# Recognition of a Dabb family protein by a nanobody

A protein surface that mixes hydrophobic and charged side chains poses a double problem. A binder must cover the nonpolar groups closely enough to displace water, while leaving each charge either solvated or paired. The target here, a Dabb family protein from Eubacteriales, presented such a mixture across helices, strands and loops.

Target sequence: MMITHVVFFKMKSEALGKTGNENAQELAEKFQKISEKIPGVISTETGHNYNREERFYDMCLNQKFESKEALEKYLVHPLHLKVREFVFQVIDHRIVVDYEFH

Starting nanobody (VHH) sequence: EVQLVESGGGLVQAGESLRLSCAASGSISRFDEIGWYRQPPGKQREGVAAIDRNGITIYAESVKGRFAISKANAKNTVYLQMNSLRPEDTAVYYCKVESRNGGYWGQGTQVTVSS

The two are predicted to dock like this:
């Protein structure tokens, strides 16, 4: 069973000397780059919300993995952990949905 | 609902250590991430350290090598060991637990480091 991993991010308005929009762009680029290097990642799509009202989330990450095991290995991979350090500093919060598909 | 109570703050001299505790009113083993944040005087709240359900830790660059986060699931408590404290570590320290549906903040504990 393959896995879809969906994350919605609400960015801090400012962090690390950059705006939330600048940090969202950098975060998307970081996810794309590590996805190319980590085995078991089928695809990675990022999207920036064109609706900018406070009640909306800022960015979406949609990734597909070969299996639950592939997702678990990705989450603890050193490259992903470095991106997680960046996430820790730049986001306000996130929500996650993981589901199986064929 | 989970309530979080921080303790262990206080006034210390530069170079000394403090250990902060965050006691939760319920099980902490079910949260995806538990972290410590701080708000220095006149600045935005910033992340300090976090630990996930698998025990993997992350730290802000400014505290790496000096601070250590840990948890005791049986005690529903998260700790922040702060060594080699500096005046710039002065802040209100908050713990936060996160789940897929959001998170809960503690009330904060003041840490003041004098030179």
């Amino acid at each position: 069973m393959m896995i879809t991993h969906v994350v919605f991010f609400k960015m801090k308005s400012e962090a690390l000397g950059k705006t939330g929009n600048e940090n969202a762009q950098e975060l998307a680029e970081k996810f794309q780059k590590i996805s190319e290097k980590i085995p078991g990642v089928i695809s990675t799509e990022t999207g920036h919300n064109y609706n900018r009202e406070e009640r909306f989330y800022d960015m979406c990450l949609n990734q597909k993995f070969e299996s639950k095991e592939a997702l678990e290995k990705y989450l603890v991979h050193p490259l992903h952990l470095k991106v997680r350090e960046f996430v820790f500093q730049v986001i306000d919060h996130r929500i996650v949905v993981d589901y199986e598909f064929h | 609902e989970v309530q979080l109570v921080e303790s262990g703050g206080g006034l210390v001299q530069a170079g000394e250590s403090l250990r902060l505790s965050c006691a939760a009113s319920g099980s902490i083993s079910r949260f995806d991430e538990i972290g410590w944040y701080r708000q220095p005087p006149g600045k935005q709240r910033e992340g300090v350290a976090a630990i996930d359900r698998n025990g993997i830790t992350i730290y802000a660059e400014s505290v790496k090598g000096r601070f250590a986060i840990s948890k005791a699931n049986a005690k529903n408590t998260v700790y922040l060991q702060m060594n080699s404290l500096r005046p710039e570590d002065t802040a209100v320290y908050y713990c936060k637990v996160e789940s897929r549906n959001g998170g809960y903040w503690g009330q904060g504990t003041q840490v003041t480091v004098s030179s």

All structures and changes in binding described here were predicted by computation, and none was observed experimentally. Residues are numbered sequentially along each chain, without an antibody numbering scheme. Every substitution was made in the binder, on the best design so far, called the current lead.

## The CDR loops

The starting nanobody had no reliable placement on the target, so its residues had no assignable contacts. The first design combined E33S in CDR1 with Y59L in CDR2. In essence, the pair pushed predicted binding downward. The placement stayed uncertain, and the loss of a charge could not be separated from the loss of a ring.

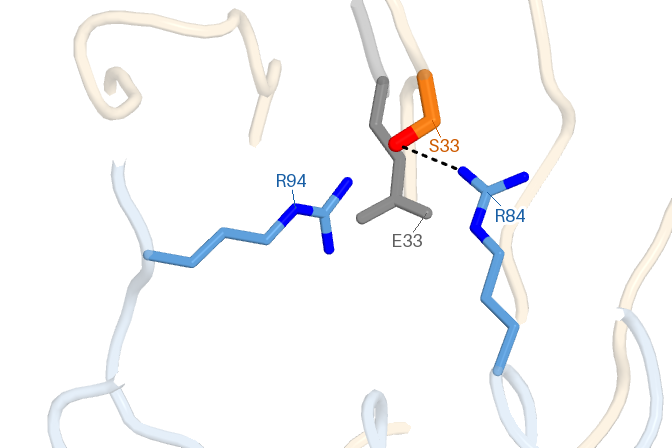
Binder E33S with target R84 and R94, showing the old side chain in gray, the new one in orange and target residues in blue. Throughout, dashed lines are the polar contacts of just the one model drawn; the text counts only contacts that most of the models share.

I58F put an aromatic ring in place of a branched CDR2 side chain with no known partner. The prediction for I58F: binding about level with the current lead. No dependable pose emerged, and the substitution was not kept.

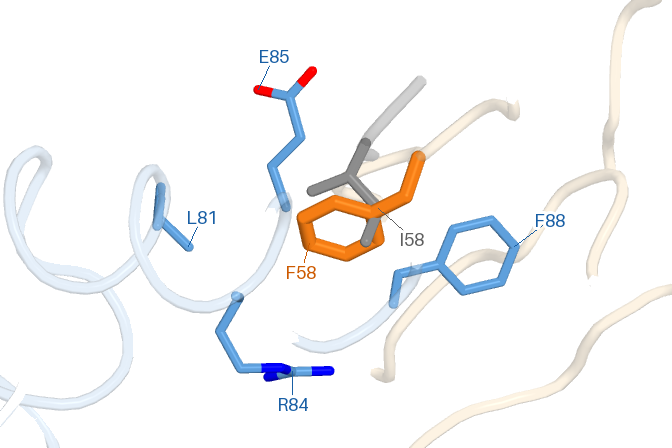
Binder I58F with target L81, R84, E85 and F88.

The next design joined A50R and I56V in CDR2 to R100L in CDR3, again at positions without defined contacts. With these in place, the binder was predicted to underperform the current lead. The complex remained too uncertain to suggest a cause.

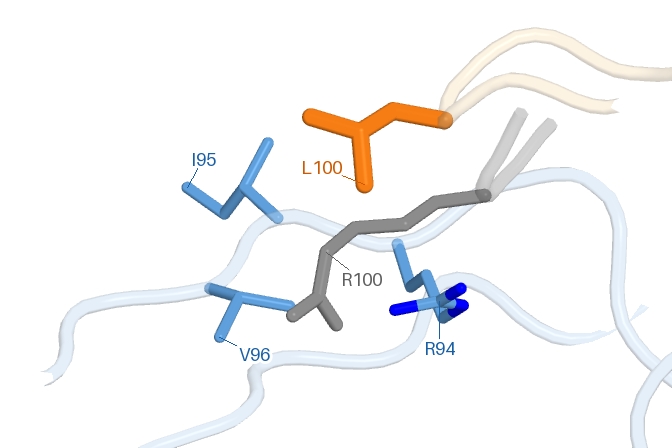
Binder R100L with target R94, I95 and V96, the old binder superimposed on the new pose.

I58N exchanged the same unplaced CDR2 isoleucine tested earlier for a polar amide of similar size. The substitution moved computed binding downward, still without a settled pose. Since phenylalanine had been tolerated, the position appeared to prefer a nonpolar side chain.

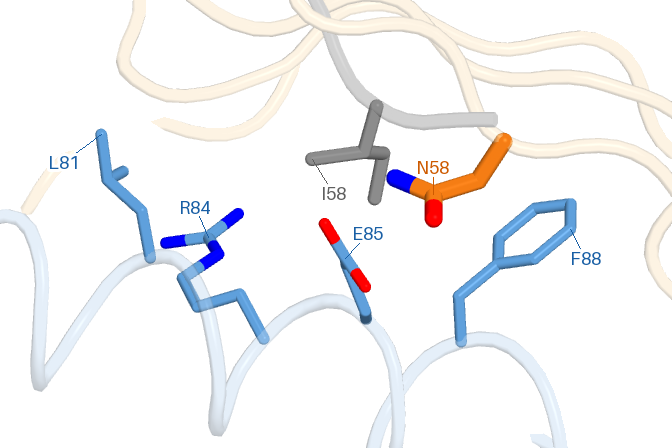
Binder I58N with target L81, R84, E85 and F88.

N54Y in CDR2 came with S99G and G103Y in CDR3, none of the old residues having an identifiable partner. These three on the binder: predicted binding up against the current lead. A well-defined complex appeared, in which binder Y54 lay against target E72 and binder Y103 against target H93, while binder G99 made no lasting contact. The two rings plausibly supplied packing surface, although no single substitution could be credited. All three were carried forward.

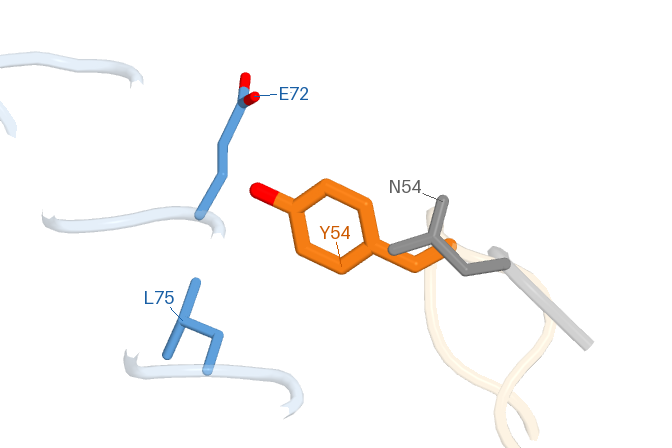
Binder N54Y with target E72 and L75.

## Around target F88, E72 and H93

Y59L replaced a CDR2 tyrosine that only grazed target F88. With Y59L in place, the modelled binder roughly matched the current lead. The leucine had no stable contact, while binder Y54 gained packing against target V76. The ring at position 59 seemed to contribute little, and the lead stayed unchanged.

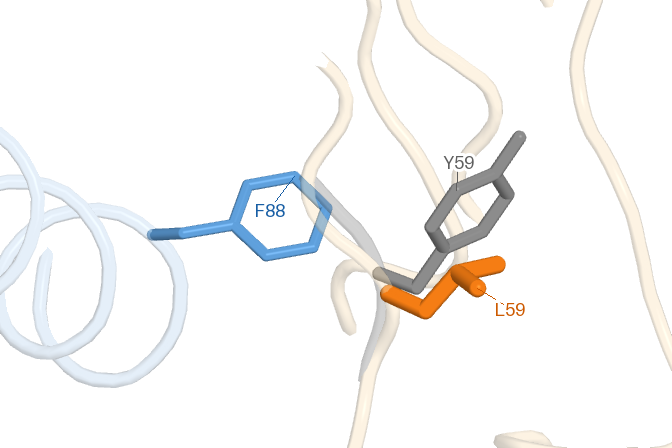
Binder Y59L with target F88.

Y54S, G102D and Y103I removed the rings resting on target E72 and H93, and altered a CDR3 glycine that brushed target I95. Together they drove predicted binding downward, and the binder lost its defined placement. Reduced aromatic packing was a reasonable explanation, but the effects could not be separated.

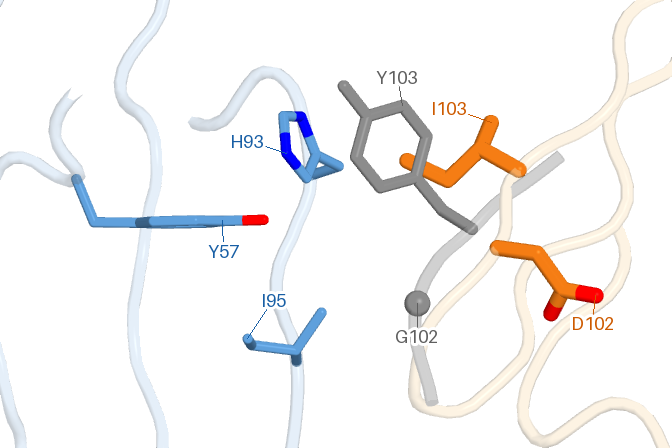
Binder Y103I and G102D with target Y57, H93 and I95.

Y54W and Y103F changed the rings against target E72 and H93, while R100K replaced a CDR3 arginine that had no persistent partner. The computed result for this set: binding down relative to the current lead. The pose again became uncertain. Preserving each side chain's chemical class was evidently insufficient, perhaps because ring size or a hydroxyl mattered.

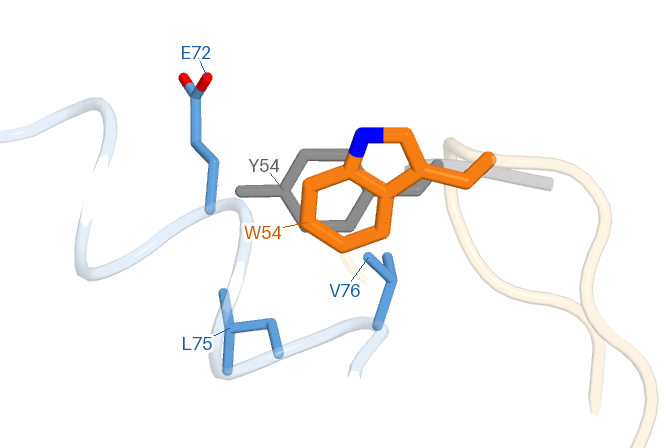
Binder Y54W with target E72, L75 and V76.

A50W enlarged a CDR2 alanine whose methyl group sat against target F88. With tryptophan there, the binder was expected to fall short of the current lead. It could no longer be placed reliably, which suggested that the indole needed more room than this contact allowed.

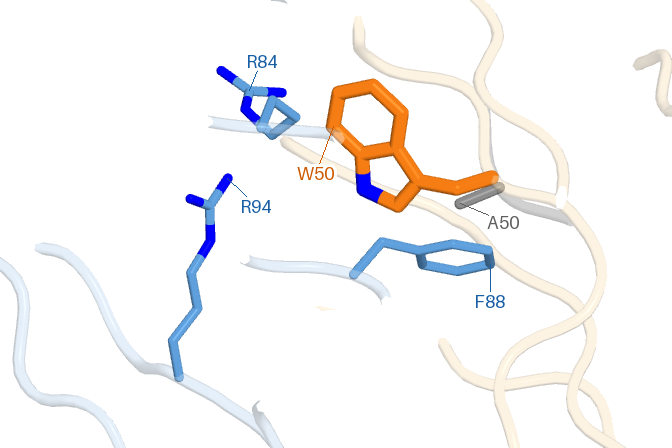
Binder A50W with target R84, F88 and R94.

Y103T changed only the CDR3 tyrosine lying on target H93. On its own, it pushed predicted binding downward and left the pose unresolved. Threonine retains a hydroxyl but offers no flat face to a histidine, so the result pointed to a role for the ring.

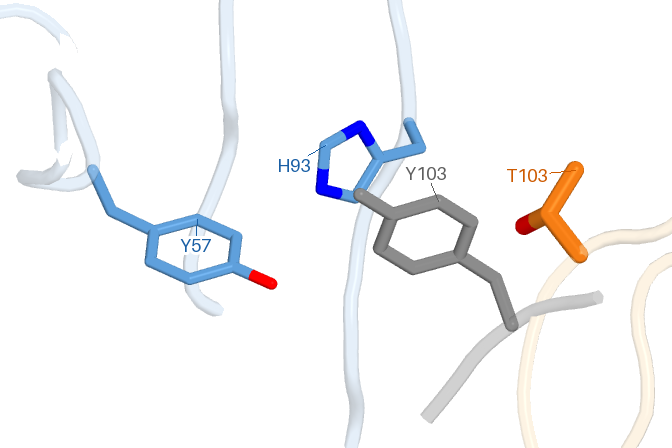
Binder Y103T with target Y57 and H93.

Y54F, I58G and G102L altered the tyrosine on target E72, the isoleucine spanning target R84, E85 and F88, and the glycine beside target I95. This trio on the binder: predicted binding far below the current lead. No credible pose remained. Stripping the side chain from position 58 was a likely contributor, consistent with I58N, though the other substitutions may have shared the cost.

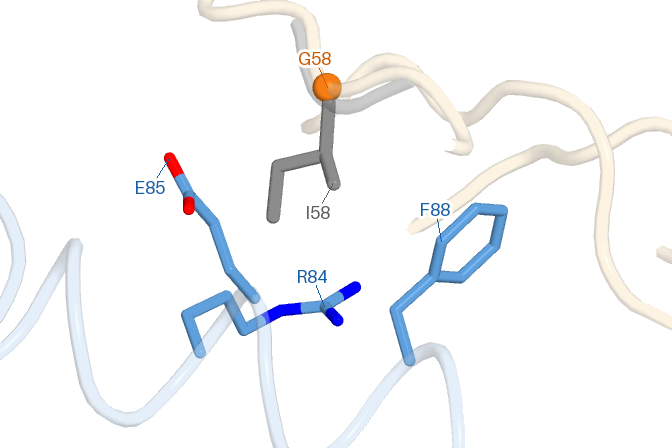
Binder I58G with target R84, E85 and F88, the variant superimposed on the earlier design's pose.

## The helical face and target R94

I34V shortened a CDR1 residue with no regular target contact, Y54F removed the hydroxyl from the ring on target E72, and E98M replaced a CDR3 glutamate salt-bridged to target R94. With all three in place, the binder was predicted to outperform the current lead by a wide margin, and it became the new lead.

Binder F54 now rested on target L75 and V76, and binder M98 lay along target H93 and R94. Binder R100 also gained a main-chain hydrogen bond with target V96 and a salt bridge with target D98. Phenylalanine plausibly suited the aliphatic patch, and methionine could pack without the cost of desolvating a carboxylate. The individual contributions, including that of I34V, remained unknown.

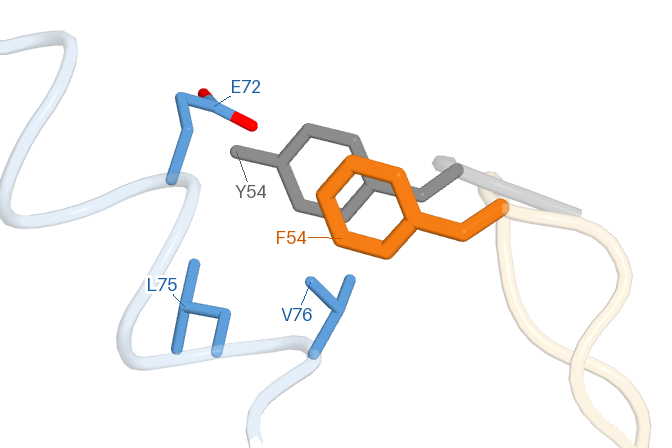
Binder Y54F with target E72, L75 and V76.

E33L replaced the CDR1 glutamate that formed a salt bridge with target R84. The exchange sent computed binding downward. Leucine made only glancing contact with the arginine, apparently too little to make up for the charge pair.

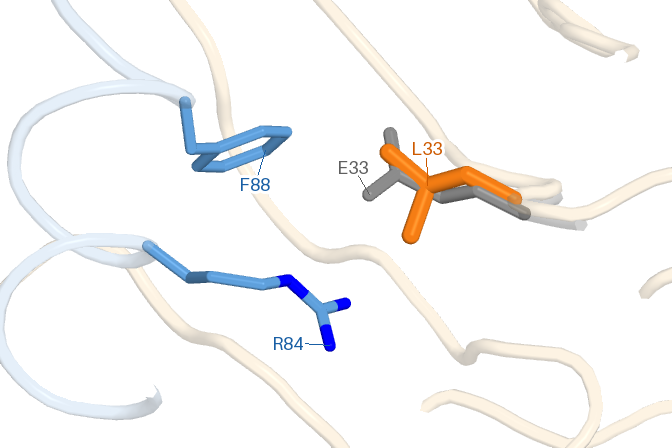
Binder E33L with target R84 and F88.

F54Y and M98E restored earlier residues at positions packed against target L75 and V76 and against target H93 and R94, respectively. Alongside them, I56F enlarged a CDR2 residue touching target V76 and L81. The prediction for this combination: binding sharply down against the current lead.

Binder Y54 and F56 kept the same partners and binder E98 regained its salt bridge with target R94, but binder D52 lost both its packing and its salt bridge with target R84. Added bulk may have shifted CDR2, or the reversions may have undone the earlier gain. Either way, the recovered charge pair did not compensate.

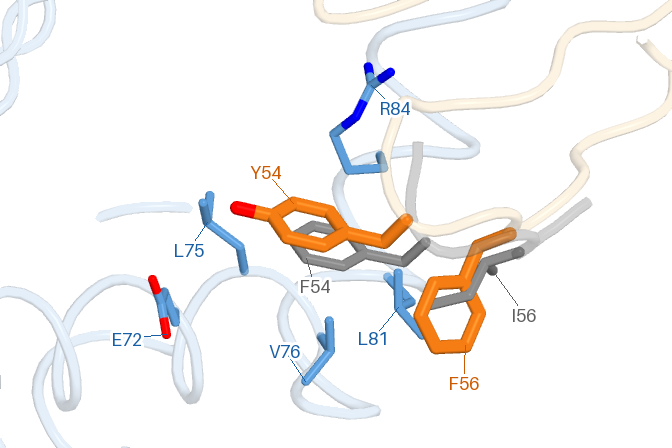
Binder I56F and F54Y with target E72, L75, V76, L81 and R84.

## CDR3 and the target strand

G102D placed a carboxylate at a CDR3 position that by then had no steady contact. With G102D in place, the modelled binder far outperformed the current lead, and the substitution was kept. The aspartate found no stable partner either, although binder framework residue K64 gained a salt bridge with target E85. Local contacts did not explain the gain; replacing glycine may have restricted the loop's motion. The same substitution had appeared in a poorer design alongside Y54S and Y103I, so companions or background could conceal its value.

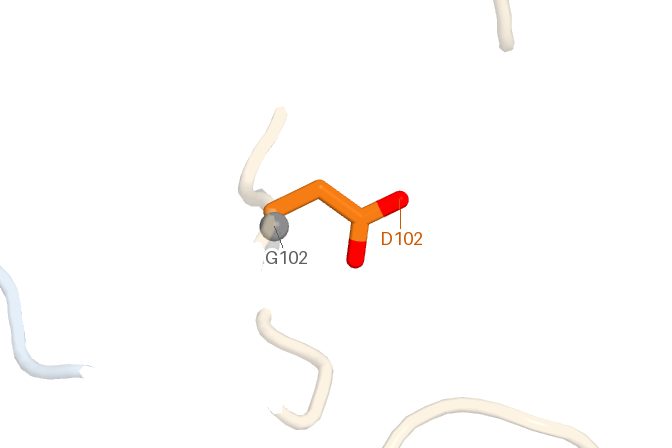
Binder G102D, with no target residue near enough to be drawn.

R100D reversed the charge of the arginine that packed against target V96, hydrogen-bonded to its backbone and paired with target D98. The reversal pushed predicted binding downward. Only the main-chain hydrogen bond survived, probably because aspartate was too short for the packing and carried the same charge as target D98.

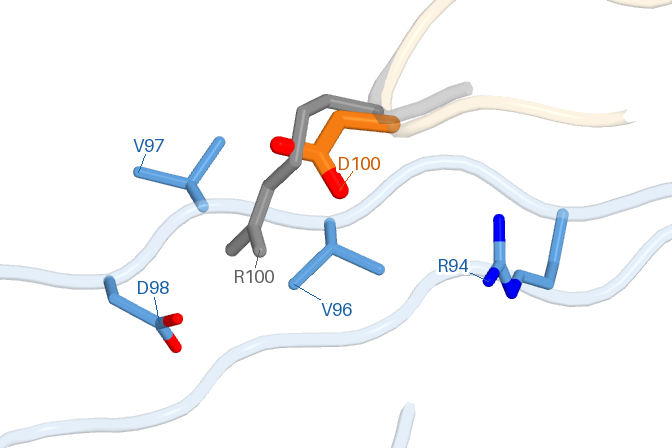
Binder R100D with target R94, V96, V97 and D98.

R100L replaced that same partner of target V96 and D98, while N101R changed a neighbor in slight contact with target I95. This pair on the binder: computed binding far below the current lead. Binder L100 kept the backbone bond and the packing but lost the salt bridge, and binder R101 scarcely reached target I95. A positive charge moved one position along apparently could not stand in for the original, and may have carried a cost of its own.

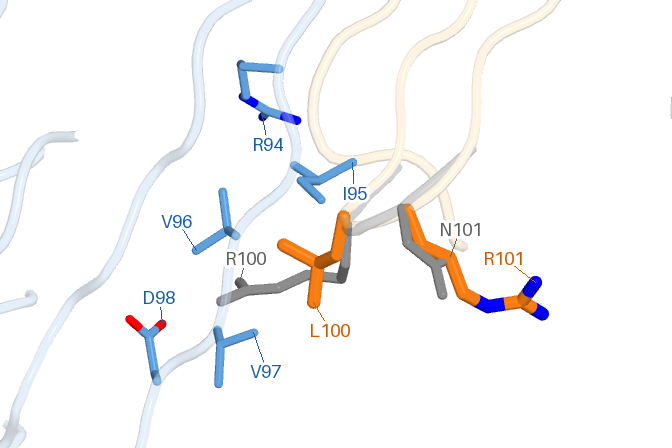
Binder R100L and N101R with target R94, I95, V96, V97 and D98.

I56L reshaped the CDR2 side chain on target V76 and L81, and N101I replaced the CDR3 asparagine skimming target I95. With both in place, the binder was predicted to outperform the current lead, and both were retained. Binder I101 packed against target I95, while binder L56 kept only target V76 and binder M98 lost its contact with target H93. The new hydrophobic pairing on the strand was a plausible source of the gain, but neither substitution was tested alone.

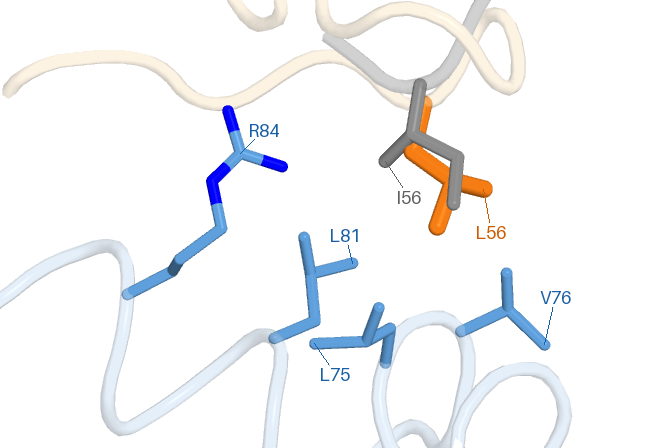
Binder I56L with target L75, V76, L81 and R84.

## The assembled interface

That last design was the best overall, with a confidently modelled interface and far better predicted binding than the start. It carried I34V, N54F, I56L, E98M, S99G, N101I, G102D and G103Y.

Final nanobody sequence: EVQLVESGGGLVQAGESLRLSCAASGSISRFDEVGWYRQPPGKQREGVAAIDRFGLTIYAESVKGRFAISKANAKNTVYLQMNSLRPEDTAVYYCKVMGRIDYYWGQGTQVTVSS

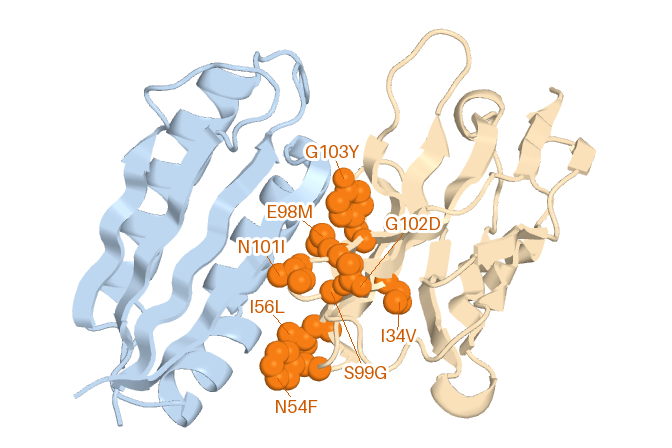
The final complex, with the target in pale blue, the binder in pale orange and the side chains that differ from the start as orange spheres.

On the helical face, the predictions favored nonpolar packing bordered by acids. Binder F54 covered target L75 and V76, with binder L56 also on the valine, and hydrophobic binder I58 spanned target L81, R84, E85 and F88. The binder's small A50 and framework Y37 also met target F88. Binder E33 and D52 both paired with target R84, and binder K64 with target E85.

Along the strand, the predictions favored a CDR3 that combined backbone hydrogen bonds with matched side chains: arginine at 100 for target V96 and D98, and tyrosine at 103 to pack against and hydrogen-bond to target H93. Aspartate at 102 was favored without a direct partner. Binder M98 on target R94 and binder I101 on target I95 were supported only in combinations, as were binder F54, L56 and G99. Binder D32 paired with target R94, and binder R45, G47 and K96 made hydrogen bonds to target K12, Q89 and D92, respectively, but these positions were never varied.

The predictions argued against great bulk at binder position 50, a polar or absent side chain at 58, a small nonaromatic residue at 103, and removal of the negative charge at 33 or the positive charge at 100.